User: The target is the anti-sigma F factor antagonist from Bacillota, possibly a single domain of it.

Target sequence: MATEYQVENRTLYVRLDGELDHHLAERVRHKCDVILKSYPIRDIEFDFKNTGFMDSSGVGMILGRYKQLKPLGGTVSVVNVNDVVKRIVHMAGLHKIINER

Starting minibinder: SKTLKEEIEELKKAAAQLFKLMVKHATVVYKRRYKEADNEKDPKKRKEELLKEFPQYIKDDKKGFAEILKEYIEIVKEQHKQQ

The two are predicted to dock like this:
């Protein structure tokens, strides 16, 4: 299964596939940058259903999207996180700036 | 309520705990990959690659977390200045 992108209204939905390491984070960052230039995106939702771990590259990618959307009044959300990813989100302080569902 | 110094120290402690968790997880992943290499086309070559790759991955990720910590500290400092 591969990472999937869907735009609906002003939300970009990103379904991650595999561990969110440097390689995946760079592809997602690039794709998000392209989409944001083409569509009036305000919010991004990362679906972790098929992603059981992320490293510093993943945390940095999510933080970068937050900084990108904040001036637009937009939000970043993560959904379907497992216990490991949830702990990473909380220990990295991301829970203070993103939504968890 | 919290001082800037206190908040920065909490961030540093959280980053250290996060790096420890990352090392533990990466160790499990690389042990699995090393066993799975027996099923590769060239197991010896793949195992040599993994043994070289793992310490470099840990070193790179430690640097990445240090950079994220610096960025988050700057965010917190800016928030204190705007009061």
């Amino acid at each position: 299964m591969a990472t999937e992108y869907q735009v609906e209204n002003r939300t970009l939905y990103v379904r991650l596939d595999g561990e969110l390491d440097h390689h995946l984070a760079e592809r997602v960052r690039h794709k998000c940058d392209v989409i944001l230039k083409s569509y009036p995106i305000r919010d991004i939702e990362f679906d972790f259903k098929n992603t059981g771990f992320m490293d510093s590259s993943g945390v940095g990618m999510i933080l970068g999207r937050y900084k990108q959307l904040k001036p637009l009044g937009g939000t970043v959300s993560v959904v379907n996180v497992n216990d490991v990813v949830k702990r990473i989100v909380h220990m990295a302080g991301l829970h203070k700036i993103i939504n968890e569902r | 309520s919290k001082t800037l110094k206190e908040e920065i120290e909490e961030l540093k402690k959280a980053a250290a705990q996060l790096f420890k968790l990352m090392v533990k997880h990466a160790t499990v992943v690389y042990k699995r990959r090393y066993k799975e290499a027996d099923n590769e086309k060239d197991p010896k070559k793949r195992k040599e690659e993994l043994l070289k790759e793992f310490p470099q991955y840990i070193k790179d990720d430690k640097k990445g977390f240090a950079e994220i910590l610096k960025e988050y500290i700057e965010i917190v400092k800016e928030q204190h200045k705007q009061q």

Where do they meet?

Model: Nothing here is measured; all structures and effects on binding are computed predictions. The binder's first helix lies against target Glu19, Phe53 and a hydrophobic patch of Ile88, Met91 and Ala92. Its second helix runs from target Asp55 and Ser56 toward Leu63 and Lys67. Each round alters the reference, the best design so far.

User: Ala14Gly + Met22Ile: keep or toss, binding-wise?

Model: Keep; predicted binding improves greatly, making this the reference. On the first helix, position 14 still only grazes target Met91. Ile22 retains methionine's contact with target Phe53 and adds Asp55, while binder Leu21 shifts from target Arg87 to Ile88. The stiffer, branched isoleucine may fit better, but neither replacement can take sole credit.

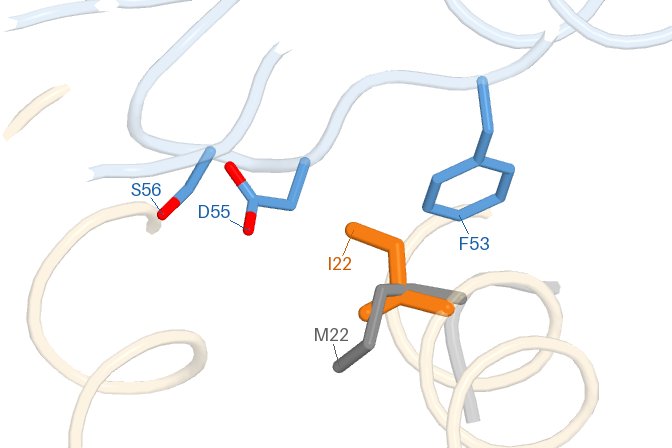
Met22Ile, with the old side chain gray, the new one orange, and target Phe53, Asp55 and Ser56 blue. Only one of the repeated predictions is pictured each time, with dashes for its possible hydrogen bonds; a bond that most other predictions lack is treated as absent in the text.

User: Does Asp61Tyr raise, lower or preserve binding?

Model: It lowers predicted binding sharply. Asp61, on the second helix, hydrogen-bonds to the side chain and backbone of target Ser56, despite the like charge of target Asp55 nearby. Tyrosine bonds to Asp55 instead, apparently a poor trade.

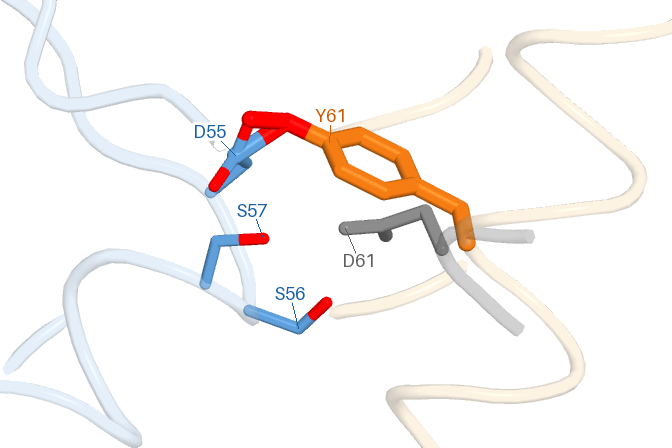
Asp61Tyr beside target Asp55, Ser56 and Ser57.

User: Might Tyr57Asn + Asp61Met bind more poorly?

Model: Yes, much poorer binding is expected. In the reference, second-helix Tyr57 rests against target Asp55 and hydrogen-bonds to it, while Asp61 holds target Ser56. The variant cannot be placed reliably, so loss of these bonds is only a plausible explanation.

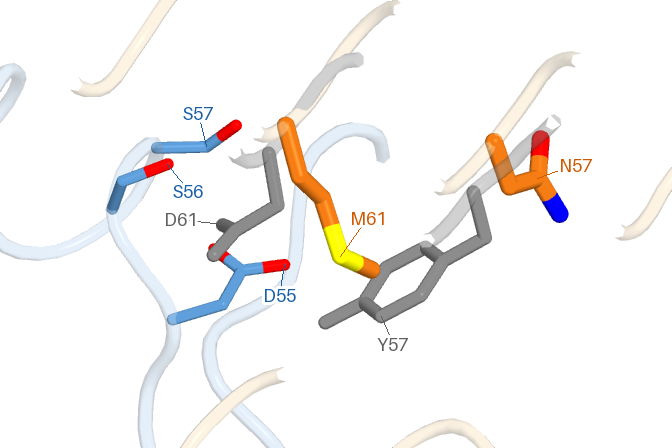
Tyr57Asn + Asp61Met near target Asp55, Ser56 and Ser57.

User: Leu18Ile + Asp61Lys: keep or toss?

Model: Toss; computed binding is far worse. First-helix Leu18 normally sits on the target's hydrophobic patch. Lysine at 61 might seem suited to target Asp55, but no dependable arrangement emerges, and the two effects cannot be separated.

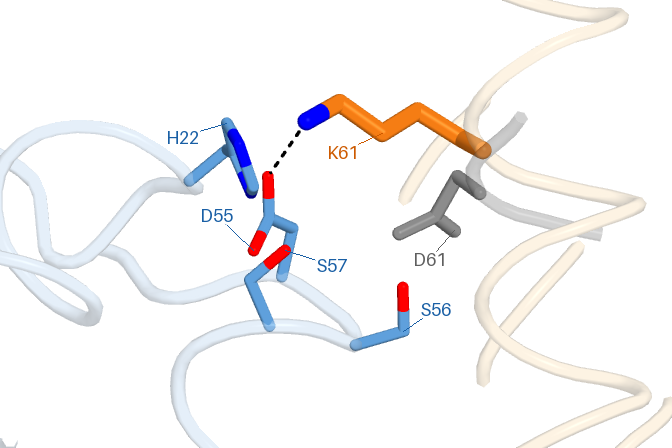
Asp61Lys with target His22, Asp55, Ser56 and Ser57.

User: Indicate whether His25Tyr + Asp61Tyr raises, lowers or preserves binding.

Model: It lowers it greatly in the prediction. First-helix His25 ordinarily hydrogen-bonds to target Glu19 and touches Phe53; the new contacts are uncertain. Asp61Tyr is already very damaging alone, so this says little about position 25.

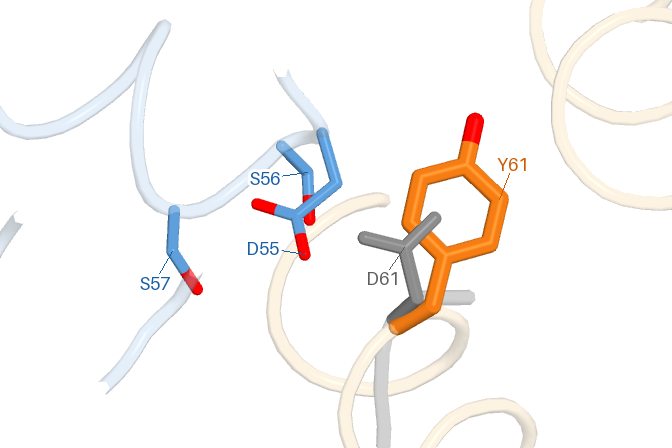
Asp61Tyr near target Asp55, Ser56 and Ser57.

User: Might Ile22Met + Glu71Leu weaken binding?

Model: Yes, far weaker binding is expected. Met22 still touches target Phe53 and Asp55. On the second helix, Leu71 keeps contact with target Leu63 but cannot form glutamate's salt bridge to target Lys67. Either replacement could be responsible.

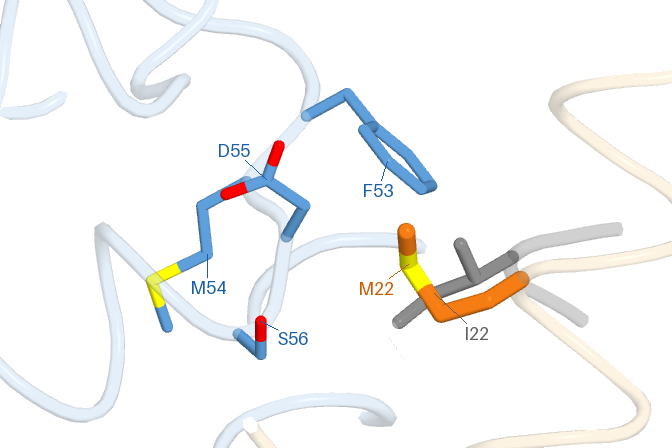
Ile22Met among target Phe53, Met54, Asp55 and Ser56.

User: Leu21Asp: keep or toss?

Model: Toss; predicted binding worsens. Leucine reaches from the first helix onto target Phe53, Ile88 and Met91. Aspartate exchanges that for a salt bridge with target Arg87, which seems not to repay the lost hydrophobic contact.

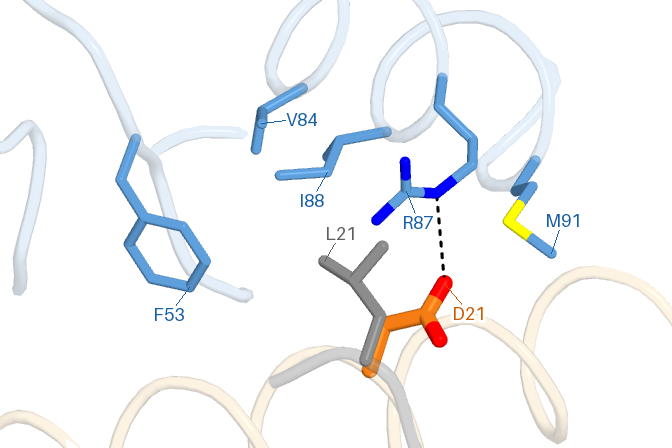
Leu21Asp with target Phe53, Arg87, Ile88 and Met91.

User: Does Tyr57Glu raise, lower or preserve binding?

Model: It lowers modelled binding. Tyrosine's packing and hydrogen bond with target Asp55 give way to a negative charge that probably repels that aspartate.

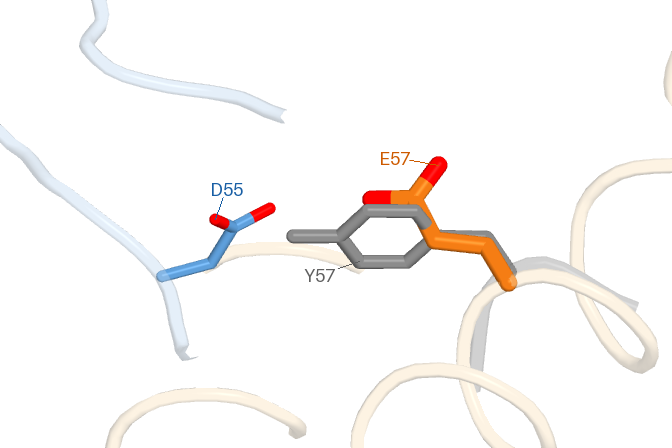
Tyr57Glu beside target Asp55.

User: Might Glu71Tyr bind more poorly?

Model: No; predicted binding is similar, and the reference stays. Tyrosine loses the salt bridge but lies against target Leu63 and Lys67, so the charge pair appears dispensable. That casts suspicion on Ile22Met in the earlier pair, although leucine at 71 need not behave like tyrosine.

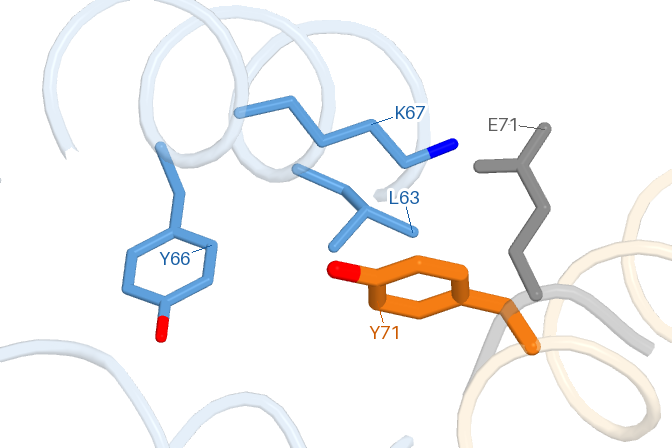
Glu71Tyr with target Leu63, Tyr66 and Lys67.

User: Tyr57Ile + Asp61Ala: keep or toss?

Model: Toss; expected binding falls steeply. Ile57 has no lasting contact with the target, and Ala61 only brushes target Ser56. Neither side chain can hydrogen-bond, which probably leaves this polar part of the site poorly matched.

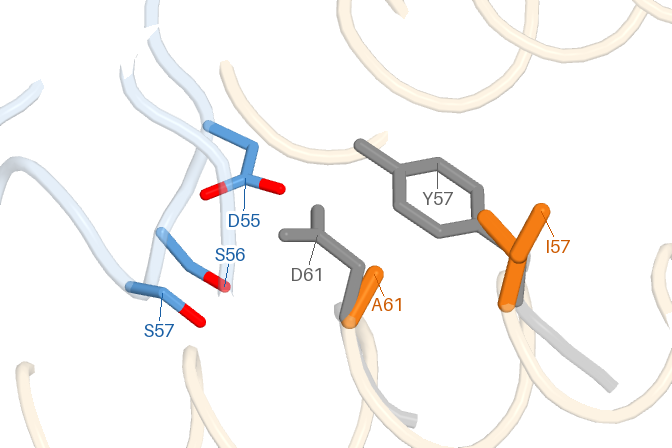
Tyr57Ile + Asp61Ala near target Asp55, Ser56 and Ser57.

User: Does Leu18Glu raise, lower or preserve binding?

Model: It lowers predicted binding greatly. Glutamate touches target Ile88, Met91 and Ala92 just as leucine does. The likely cost is chemical: a charge pressed against nonpolar groups gives up water without gaining a partner.

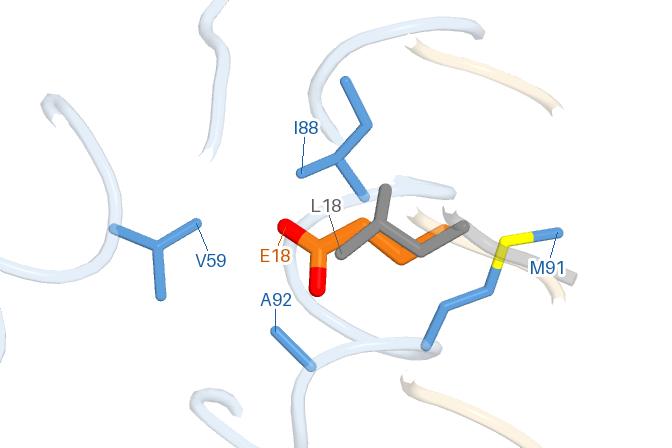
Leu18Glu among target Val59, Ile88, Met91 and Ala92.

User: Might Leu21Val + His25Phe bind less well?

Model: Yes, much poorer binding is expected. The shorter Val21 touches target Arg87 and Met91 but loses Phe53 and Ile88. Phe25 meets target Phe53 and Val84 but lacks histidine's hydrogen bond to target Glu19. Both losses may contribute.

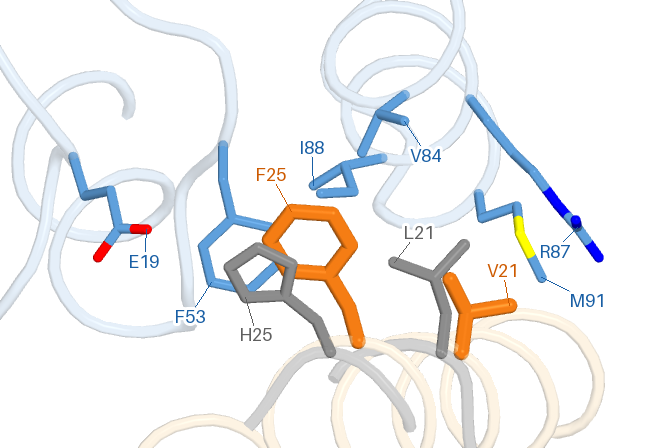
Leu21Val + His25Phe with target Glu19, Phe53, Val84, Arg87, Ile88 and Met91.

User: Tyr57Asn alone: keep or toss?

Model: Toss; modelled binding is far worse. Asparagine, though polar, seems too short to hold target Asp55. Binder His25 also loses its grip on target Glu19, and new packing along the first helix evidently fails to compensate.

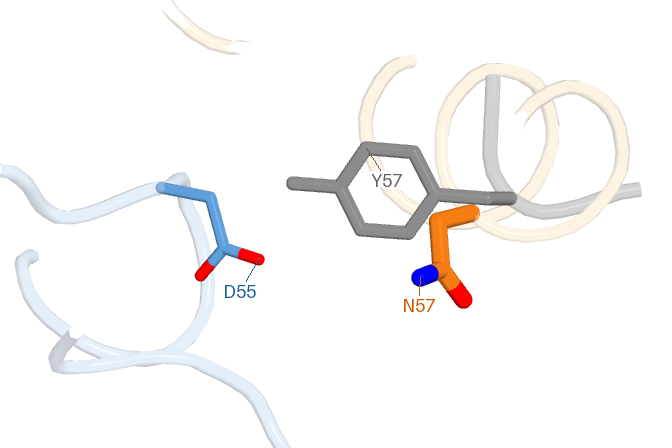
Tyr57Asn near target Asp55.

User: Does Gln79Glu raise, lower or preserve binding?

Model: It roughly preserves predicted binding, leaving the reference unchanged. Near the end of the second helix, glutamine only skims target Lys96 and Ile97, so there seems little to lose. Glutamate makes no stable contact, even with that lysine nearby.

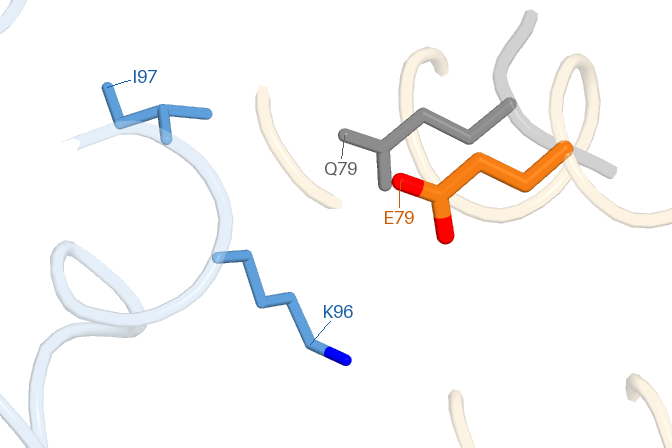
Gln79Glu near target Lys96 and Ile97.

User: Might Phe65Thr bind more poorly?

Model: No; it is predicted to bind far better and becomes the reference. On the second helix, phenylalanine presses against target Ser56, which threonine scarcely reaches. Binder Leu11 gains contact with target Lys96, and binder Gln17 with target Met91. Removing the bulky ring may let the helices settle more comfortably.

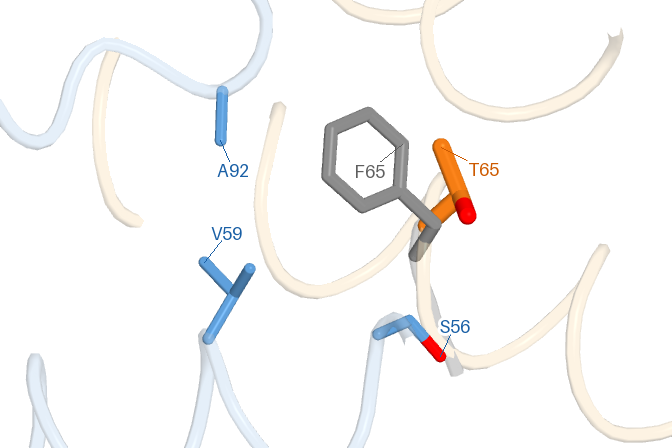
Phe65Thr with target Ser56, Val59 and Ala92.

User: Gly14Trp: keep or toss?

Model: Toss; computed binding worsens greatly. Tryptophan makes fuller contact with target Met91, but binder Leu11, Leu18 and Ile22 lose target Lys96, Ile88 and Phe53, respectively. Binder Lys24 also approaches the like-charged target Arg87. The large ring may lever the first helix out of position.

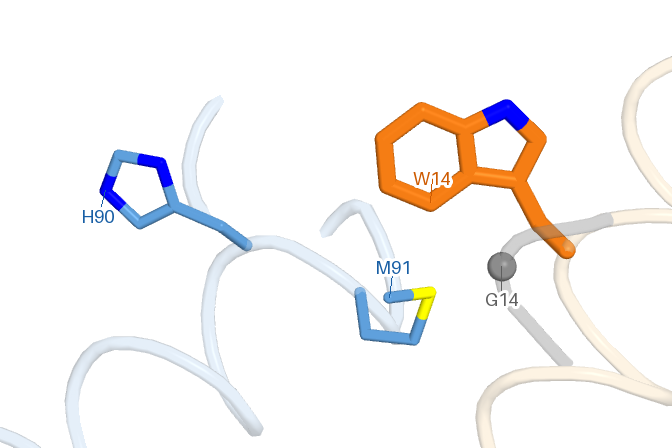
Gly14Trp beside target His90 and Met91.

User: Does Tyr72Ile raise, lower or preserve binding?

Model: It raises predicted binding, giving a new reference. On the second helix, tyrosine touches target Leu63, Ala92, Gly93, Leu94 and Ile97 and hydrogen-bonds to the Leu94 backbone. Isoleucine keeps only Leu63 and Gly93. However, binder Ile75 now reaches target Ile97, and binder Gln79 bonds to the backbone of target Lys96, suggesting that the smaller side chain lets the helix end draw closer.

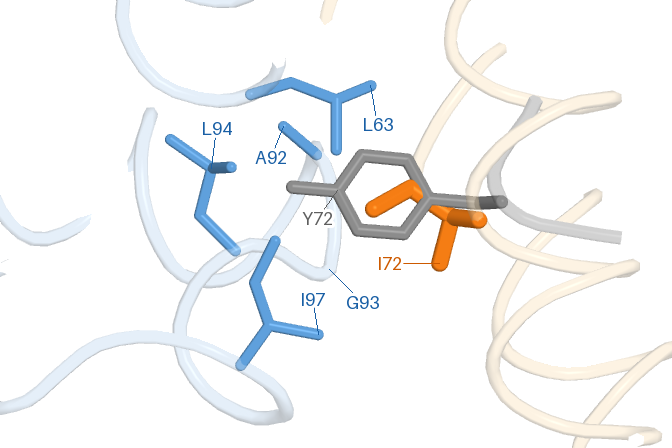
Tyr72Ile among target Leu63, Ala92, Gly93, Leu94 and Ile97.

User: Which design is best overall?

Model: The one carrying Ala14Gly + Met22Ile + Phe65Thr + Tyr72Ile, which is predicted to bind far better than the start and has a confidently modelled interface.

Its sequence: SKTLKEEIEELKKGAAQLFKLIVKHATVVYKRRYKEADNEKDPKKRKEELLKEFPQYIKDDKKGTAEILKEIIEIVKEQHKQQ

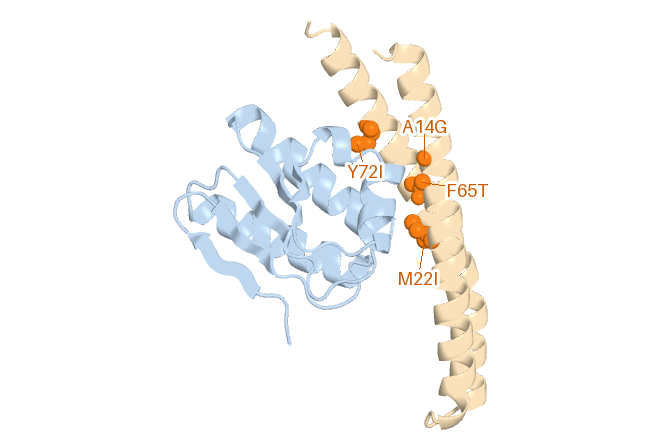
The final complex, with the target pale blue, the binder pale orange and the side chains that differ from the start as orange spheres.

User: What does this target want from a binder?

Model: The predictions favor hydrophobic side chains, here binder Leu18 and Leu21, against the patch around target Ile88 and Met91. They also favor specific hydrogen bonds, from binder Tyr57 to target Asp55 and from binder Asp61 to target Ser56. Binder Ile22 and His25 look worth retaining, though neither is changed alone. Binder Ile68 and Ile75 add nonpolar contacts that no round tests.

Smaller side chains are favored over aromatic rings elsewhere on the binder: glycine at 14, threonine at 65 and isoleucine at 72. Position 71 tolerates tyrosine, and 79 tolerates glutamate, at least before its bond to the target backbone appears.

The predictions argue against negative charge at binder positions 18, 21 and 57, against tryptophan at 14, and against giving up Tyr57 or Asp61.